# Side-chain replacements in a minibinder for a Methylosinus DUF1826 protein

The target is a DUF1826 domain-containing protein from Methylosinus: MLRDEAAAPPSSSARRLMQSRSICLLPRALEPRIAKTLDAMSLARPLRLRVTGAEETLPRALLDALDEAALAPKWLAEWLAKDVMRLARLYREATRAGELRVRLETIDDDACRLFHVDFVRFRLVTTYCGPGTQWIAPGPEADPLAENSIRQLERGWVAIMRGEKAASADLRALPHRSPPIAGTGVERLFLAIDEAPSPSR

The starting binder is a 73-residue minibinder: DKEFEKLLKKAKKSYKKVYKLKKKMDENGATGADKKKFEKMFNSLYDMIIELFFMKFGDPRAYKLHAEAEKLL

Predicted structure:
Amino acid sequence: MLRDEAAAPPSSSARRLMQSRSICLLPRALEPRIAKTLDAMSLARPLRLRVTGAEETLPRALLDALDEAALAPKWLAEWLAKDVMRLARLYREATRAGELRVRLETIDDDACRLFHVDFVRFRLVTTYCGPGTQWIAPGPEADPLAENSIRQLERGWVAIMRGEKAASADLRALPHRSPPIAGTGVERLFLAIDEAPSPSR
Amino acid sequence: DKEFEKLLKKAKKSYKKVYKLKKKMDENGATGADKKKFEKMFNSLYDMIIELFFMKFGDPRAYKLHAEAEKLL
Repeated sequence: MLRDEAAAPPSSSARRLMQSRSICLLPRALEPRIAKTLDAMSLARPLRLRVTGAEETLPRALLDALDEAALAPKWLAEWLAKDVMRLARLYREATRAGELRVRLETIDDDACRLFHVDFVRFRLVTTYCGPGTQWIAPGPEADPLAENSIRQLERGWVAIMRGEKAASADLRALPHRSPPIAGTGVERLFLAIDEAPSPSR
Repeated sequence: DKEFEKLLKKAKKSYKKVYKLKKKMDENGATGADKKKFEKMFNSLYDMIIELFFMKFGDPRAYKLHAEAEKLL
């Protein structure tokens, strides 16, 4: 039985926050049964799901990709689909984006271990399994080499991060990275949602 | 931790100031200057709340303050 997957109503607070911030945080906890089942699923098979779609087409594209991945148990795949769609709706409302790119991937290396900024307007991230995305706390003496300057998302927490295409002198893109996990045996199940590029005409 | 409690107290005081400004703006109509002041004060509060999250993960007082602050938006 799935809980909390679509209970939260849309909120305009994320849009307001992103007008003047480089990061918006949405604290949440995954239900313990869901978290445990996600861990078991992630250990059993790696995921590499990448879909695009507008509001009308993204649900079908996501469901088709999840069906092709043959995730077990089925109820968890259904929960995951609903959660991703809820977060896609949140992203659209926060950013007014039309067509989205959705990536749901298992990560077990340090491919993005260096701090970087994204070349999109905004990116939504959450981590379903393993340690969350890291970023540098803003402040007058923020130092990426200092351990106390680095912040890390808790499991299940959602962040919307400003990228370069929405940056300005007063609102900088947010430096972030994947936590360094290569060689530890740890895997991350990571979701990213951002705006799909418009077709060039 | 004593630093956490100090920051929490500071954040609660900041929340009260932001709340009063928001109430004034809602009752009297917001000027452009009010909106800029609100944005600055609110972002300062939000920074403190983020710091509280990372000083002591899971403390319900920080989560509650976050929820109350979001209502002002």

The site on the target combines a helical stretch (S13, R16, L17 and S20), strand residues (I23, C24, L25, W135 and R151) and loop residues (R21, P27, E154 and W157). It offers a mix of hydrophobic surface, charged side chains and backbone groups that can form hydrogen bonds.

All structures and binding effects described here are computed, not measured. Each design is compared with the baseline, the best sequence up to that point. The first baseline is the starting binder, which cannot be placed on the target with confidence.

## Design 1: Y46G and F57H

Y46G removes an aromatic side chain from the binder's second helix, and F57H puts a more polar ring in the loop that follows. The modelled interface deteriorates. Neither this design nor the baseline has a reliable placement, so contacts cannot explain the difference. Glycine tends to destabilize helices, which may contribute.

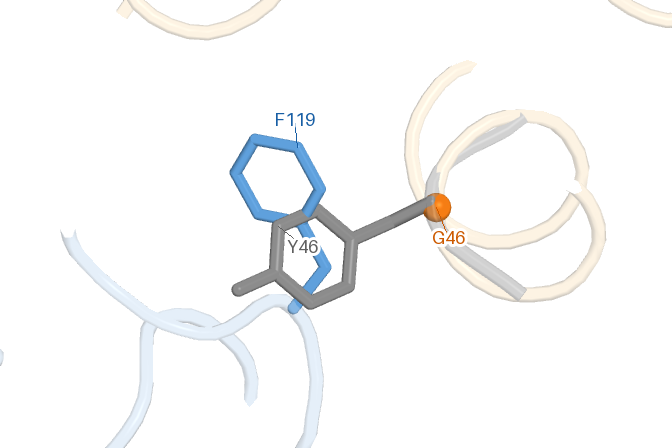
Binder replacement Y46G near target F119, with the old binder laid onto the new pose, the old side chain in gray, the new one in orange and the target residue in blue. In every panel, a dashed line is a polar contact in that particular model; the discussion ignores those that don't recur across predictions.

## Design 2: F53I and Y63L

Two binder aromatics become aliphatic, through F53I in helix 2 and Y63L in helix 3, and the modelled interface gets worse. Both positions stay hydrophobic but lose a broad, flat ring. With the docking still uncertain, the loss cannot be traced to either one.

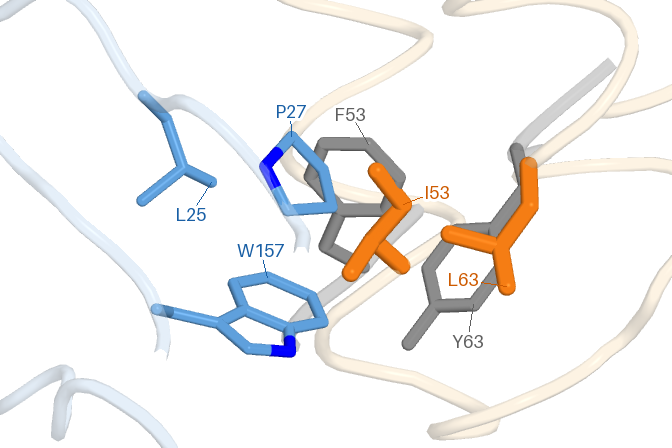
Binder replacements F53I and Y63L with target L25, P27 and W157.

## Design 3: I50K and F53I

Pairing F53I with I50K, about a turn away on helix 2, makes the modelled interface deteriorate. Lysine puts a charge into a hydrophobic stretch of the binder, which could be costly if it is buried. There is no dependable pose to check that against.

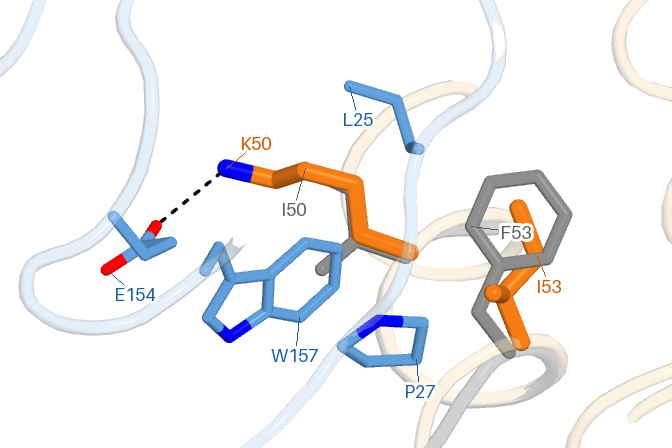
Binder replacements I50K and F53I with target L25, P27, E154 and W157, the old binder laid onto the new pose.

## Design 4: N43W and E70M

With N43W in helix 2 and E70M in helix 3, the modelled interface is poorer than the baseline's. Both replacements trade a polar side chain for a hydrophobic one, yet the added greasy surface does not settle the binder on the target.

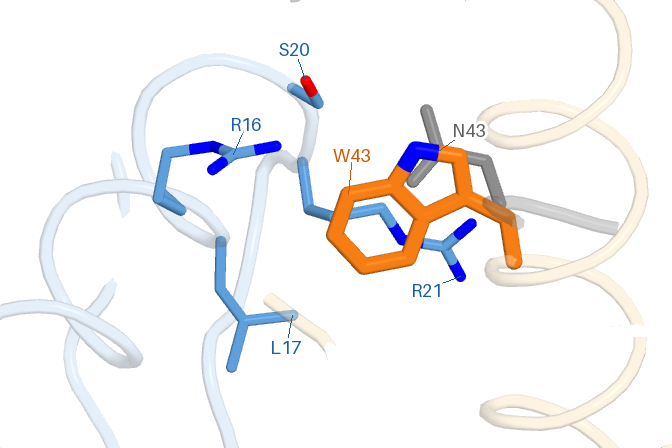
Binder replacement N43W with target R16, L17, S20 and R21.

## Design 5: E39R and Y46T

E39R reverses a charge on helix 2, while Y46T puts a small, branched side chain two turns along. The modelled interface deteriorates. Threonine keeps a hydroxyl group but has neither the reach nor the ring of tyrosine. Whether that or the charge matters more is unclear, since the placement remains unresolved.

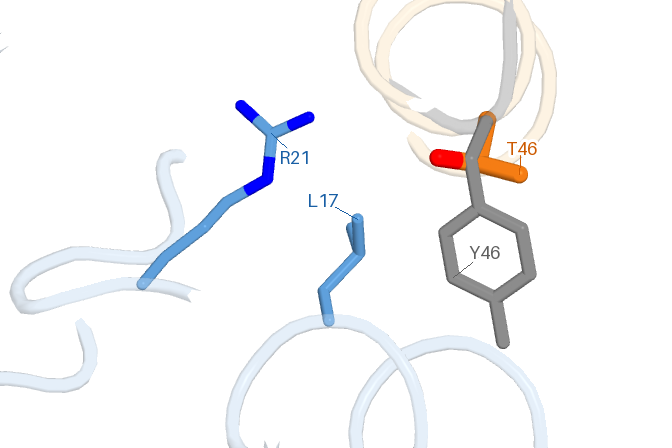
Binder replacement Y46T with target L17 and R21, the old binder laid onto the new pose.

## Design 6: D47F and E70M

Replacing two acids, through D47F in helix 2 and E70M in helix 3, worsens the modelled interface. Losing negative charge may be unhelpful against a site with several arginines, though no trustworthy contacts are available to confirm this.

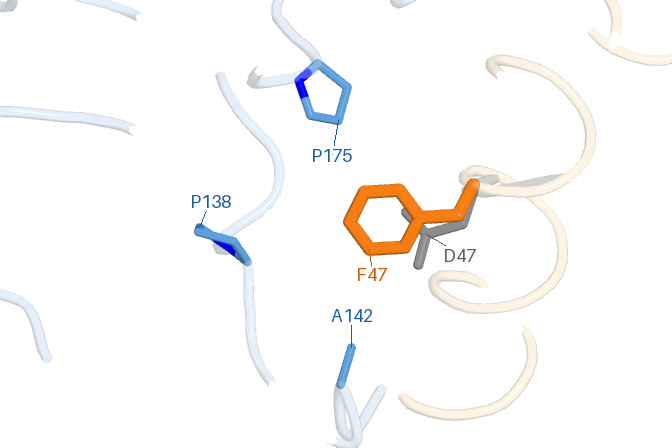
Binder replacement D47F with target P138, A142 and P175, the old binder laid onto the new pose.

## Design 7: Y46W and D47Q

Y46W enlarges a ring on helix 2, and D47Q neutralizes its neighbor. The modelled interface declines. A bigger aromatic is not enough to anchor the binder in this pairing, and the uncertain pose offers no further explanation.

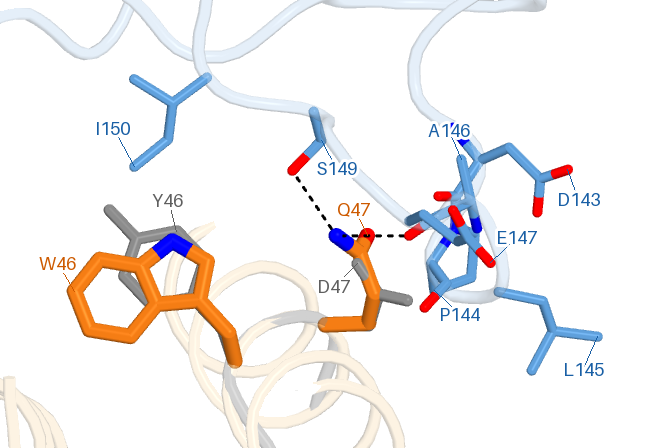
Binder replacements Y46W and D47Q with target D143, P144, L145, A146, E147, S149 and I150, the old binder laid onto the new pose.

## Design 8: Y46I and E51T

When helix 2 takes both Y46I and E51T, the modelled interface deteriorates. Both new side chains branch close to the backbone, a shape that helices accommodate less readily, and the binder also gives up a ring and a charge. Any of these could matter, as the complex is still poorly defined.

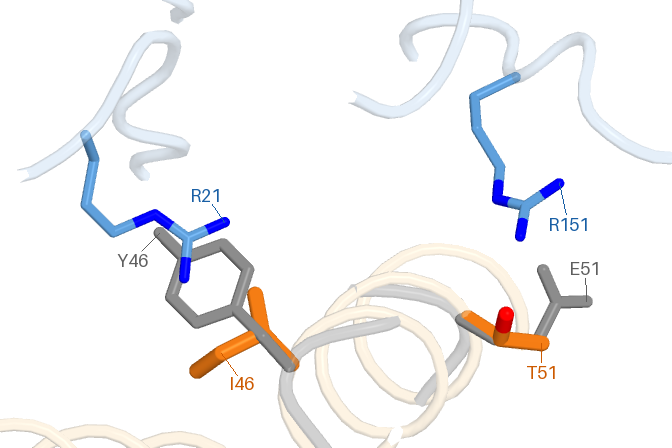
Binder replacements Y46I and E51T with target R21 and R151, the old binder laid onto the new pose.

## Design 9: D47P and F54D

D47P places a proline within helix 2, and F54D puts an acid near its end. The result is a worse modelled interface, again without a credible placement. Proline cannot donate the backbone hydrogen bond that a helix needs, so distortion is one plausible cause. The starting binder remains the baseline.

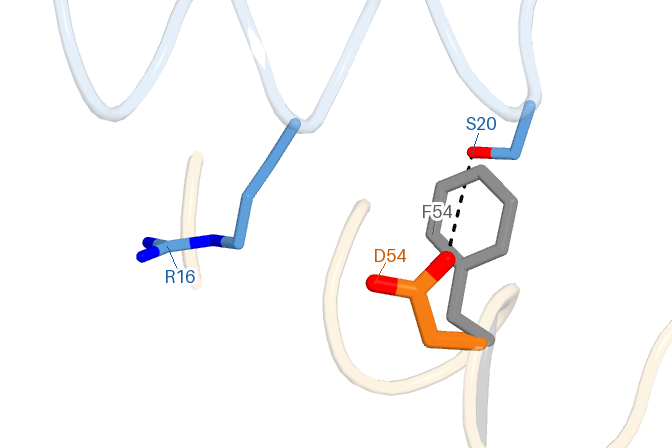
Binder replacement F54D with target R16 and S20, the old binder laid onto the new pose.

## Design 10: F54T and F57P

F54T near the end of helix 2 and F57P in the following loop remove two phenylalanines. The modelled interface improves greatly.

The binder now takes a well-defined position, with its T54 against target R151 and its P57 against target E154. Along helix 2, binder D47 and E51 form salt bridges with target R21 and R151, respectively.

Both replaced positions face charged target residues, so a reasonable inference is that one or both bulky rings fit poorly there. Because the replacements arrive together, neither can take the credit alone. Both are carried forward in the new baseline.

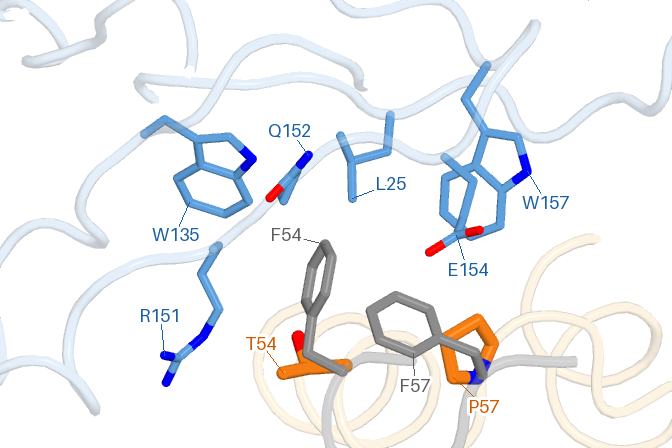
Binder replacements F54T and F57P with target L25, W135, R151, Q152, E154 and W157.

## Design 11: Y46Q and E70A

Y46Q in helix 2 and E70A in helix 3 cause the modelled interface to deteriorate sharply. In the baseline, binder Y46 lies against target L17 and R21 and hydrogen bonds to the backbone of target L25, while binder E70 touches target S13. After the replacements, the binder has no reliable placement.

Tyrosine supplies both a flat packing surface and a hydroxyl at the end of a rigid ring. Flexible glutamine probably cannot do both jobs, although shortening E70 may also contribute.

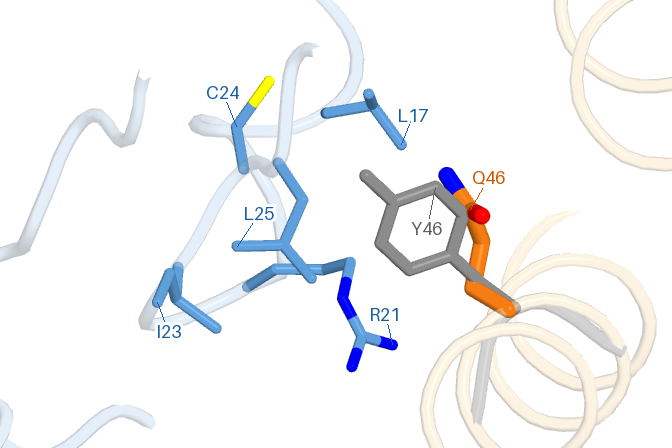
Binder replacement Y46Q with target L17, R21, I23, C24 and L25, the variant laid onto the baseline's pose.

## Design 12: F42Q and T54F

F42Q makes one helix 2 position polar, while T54F returns another to phenylalanine. The modelled interface becomes far worse. The baseline rests binder F42 on target L17 and binder T54 on target R151, and that defined arrangement is lost.

Glutamine is likely a poorer partner for leucine, and the restored ring may crowd the arginine. The two effects cannot be separated here.

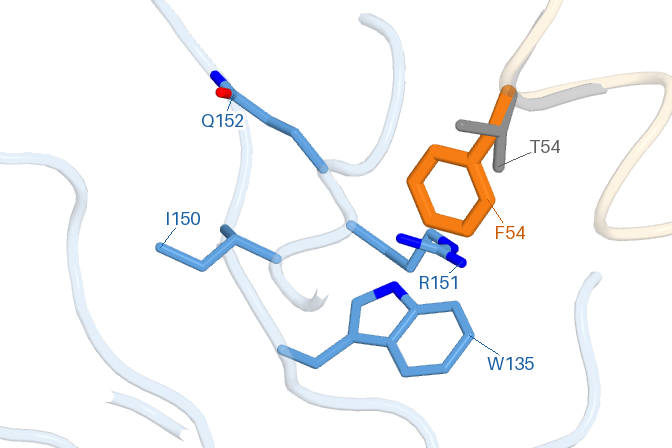
Binder replacement T54F with target W135, I150, R151 and Q152, the variant laid onto the baseline's pose.

## Design 13: Y46I and E51Q

Combining Y46I with E51Q on helix 2 brings a large deterioration in the modelled interface. Isoleucine has no hydroxyl to reproduce the bond from binder Y46 to the target L25 backbone. Glutamine is about the size of binder E51 but lacks the charge for its salt bridge with target R151. Either loss, or both, could explain why the docking becomes uncertain.

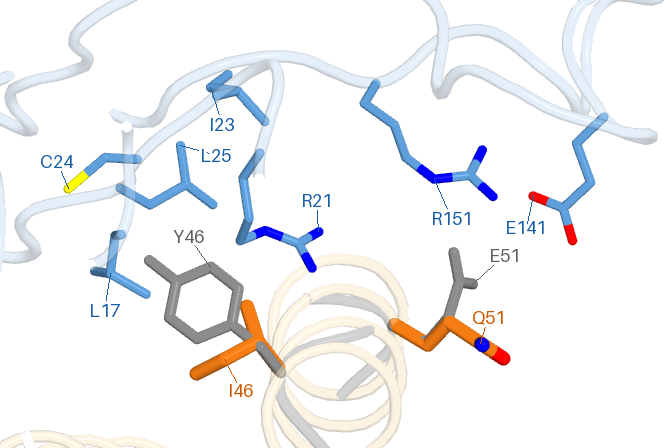
Binder replacements Y46I and E51Q with target L17, R21, I23, C24, L25, E141 and R151, the variant laid onto the baseline's pose.

## Design 14: D47W and P57Y

Two large aromatics enter, through D47W in helix 2 and P57Y in the loop, and the modelled interface deteriorates severely. Before the change, binder D47 pairs with target R21 and binder P57 sits against target E154. Afterward, no placement is convincing.

Tryptophan cannot form the salt bridge, and tyrosine brings back bulk much like that of the starting F57. Both are plausible causes. Design 10 stays the baseline.

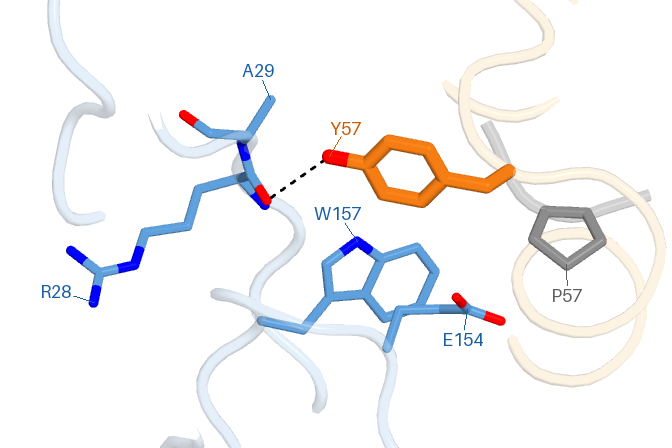
Binder replacement P57Y with target R28, A29, E154 and W157.

## Design 15: P57A and H66W

With P57A in the loop and H66W in helix 3, the modelled interface improves.

Binder A57 keeps no consistent contact, whereas proline meets target E154. In the baseline, binder H66 hydrogen bonds to the target L25 backbone and leans on P27, but W66 only grazes target P9 and L17.

The whole binder also shifts. Its I50 moves from target W135 to P27 and W157, its N43 loses a backbone hydrogen bond to target R21, and its E51 loses the salt bridge to target R151. The new hydrophobic packing may compensate, but the contacts do not readily explain the gain. This design becomes the baseline, with both replacements.

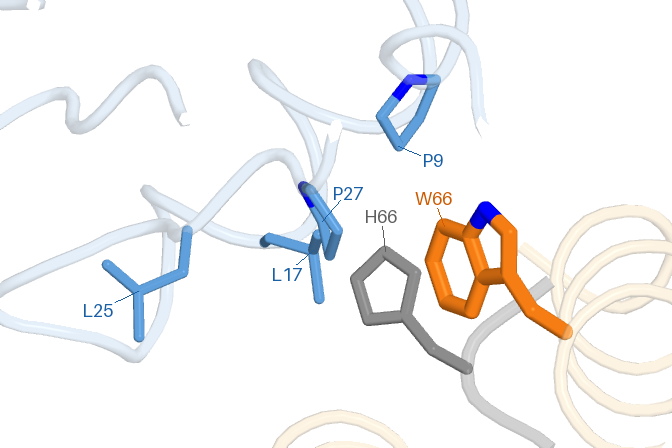
Binder replacement H66W with target P9, L17, L25 and P27.

## Design 16: Y63L and W66H

On helix 3, Y63L swaps a ring for a smaller aliphatic side chain, and W66H restores histidine. The modelled interface improves further.

Binder Y63 only brushes target A6 and A7, whereas L63 nestles against target P27 and W157, a hydrophobic patch that seems to suit leucine. Binder H66 trades tryptophan's glancing contacts for the hydrogen bond to the target L25 backbone and contact with P27.

The pose shifts again. The backbone hydrogen bond from binder N43 to target R21 returns, as does the salt bridge from binder E51 to target R151. Binder Y46 gains contact with target C24, while binder I50 leaves P27 and W157.

Both replacements are kept, though their separate shares are unknown. Y63L also appears in the unfavorable design 2, alongside F53I and the starting F54 and F57, so any benefit may depend on its neighbors.

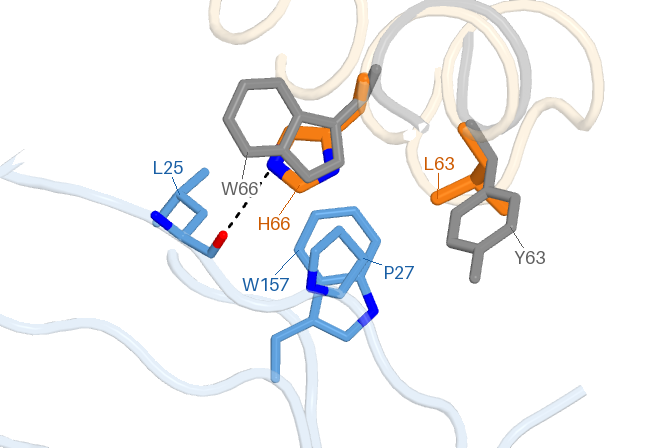
Binder replacements Y63L and W66H with target L25, P27 and W157, the old binder laid onto the new pose.

## The resulting binder

Design 16 is the best of the series, with this sequence: DKEFEKLLKKAKKSYKKVYKLKKKMDENGATGADKKKFEKMFNSLYDMIIELFTMKAGDPRALKLHAEAEKLL

It differs from the start by F54T, F57A and Y63L. Its modelled interface is far better than the starting one and is predicted with confidence.

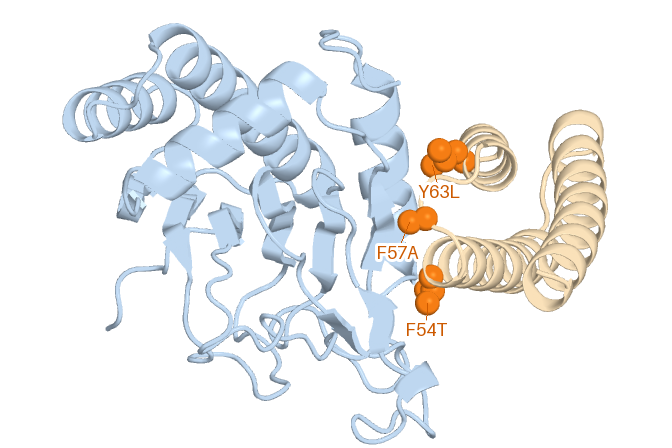
The whole final complex, with the target in pale blue, the binder in pale orange and the side chains that differ from the start as orange spheres.

## What this target wants from a binder

The predictions favor a second helix that combines hydrophobic packing with well-placed polar groups. Binder F42 and Y46 cover target L17, and the tyrosine also meets target R21 and C24 and bonds to the L25 backbone. Binder N43 hydrogen bonds to target S20 and R21, with binder E39 also touching S20. Acids at binder positions 47 and 51 pair with target R21 and R151.

Farther along, the favored pattern is hydrophobic side chains at binder positions 50, 53 and 63, which together cover target L25, P27 and W157. Beside them, compact residues fare best: threonine at 54, which hydrogen bonds to target R151, and alanine or proline at 57, next to target E154.

Toward the binder's end, H66 offers another hydrogen bond to the target L25 backbone, although design 15 improves without it. Binder E70 and L73 rest on the target helix around S13, with L73 also reaching R16 and L17.

The predictions disfavor designs that replace Y46, remove the acids at 47 or 51, or put bulky rings at 54 or 57. Because every replacement is tested as part of a pair, these are patterns across designs, and the contribution of each single residue remains an inference.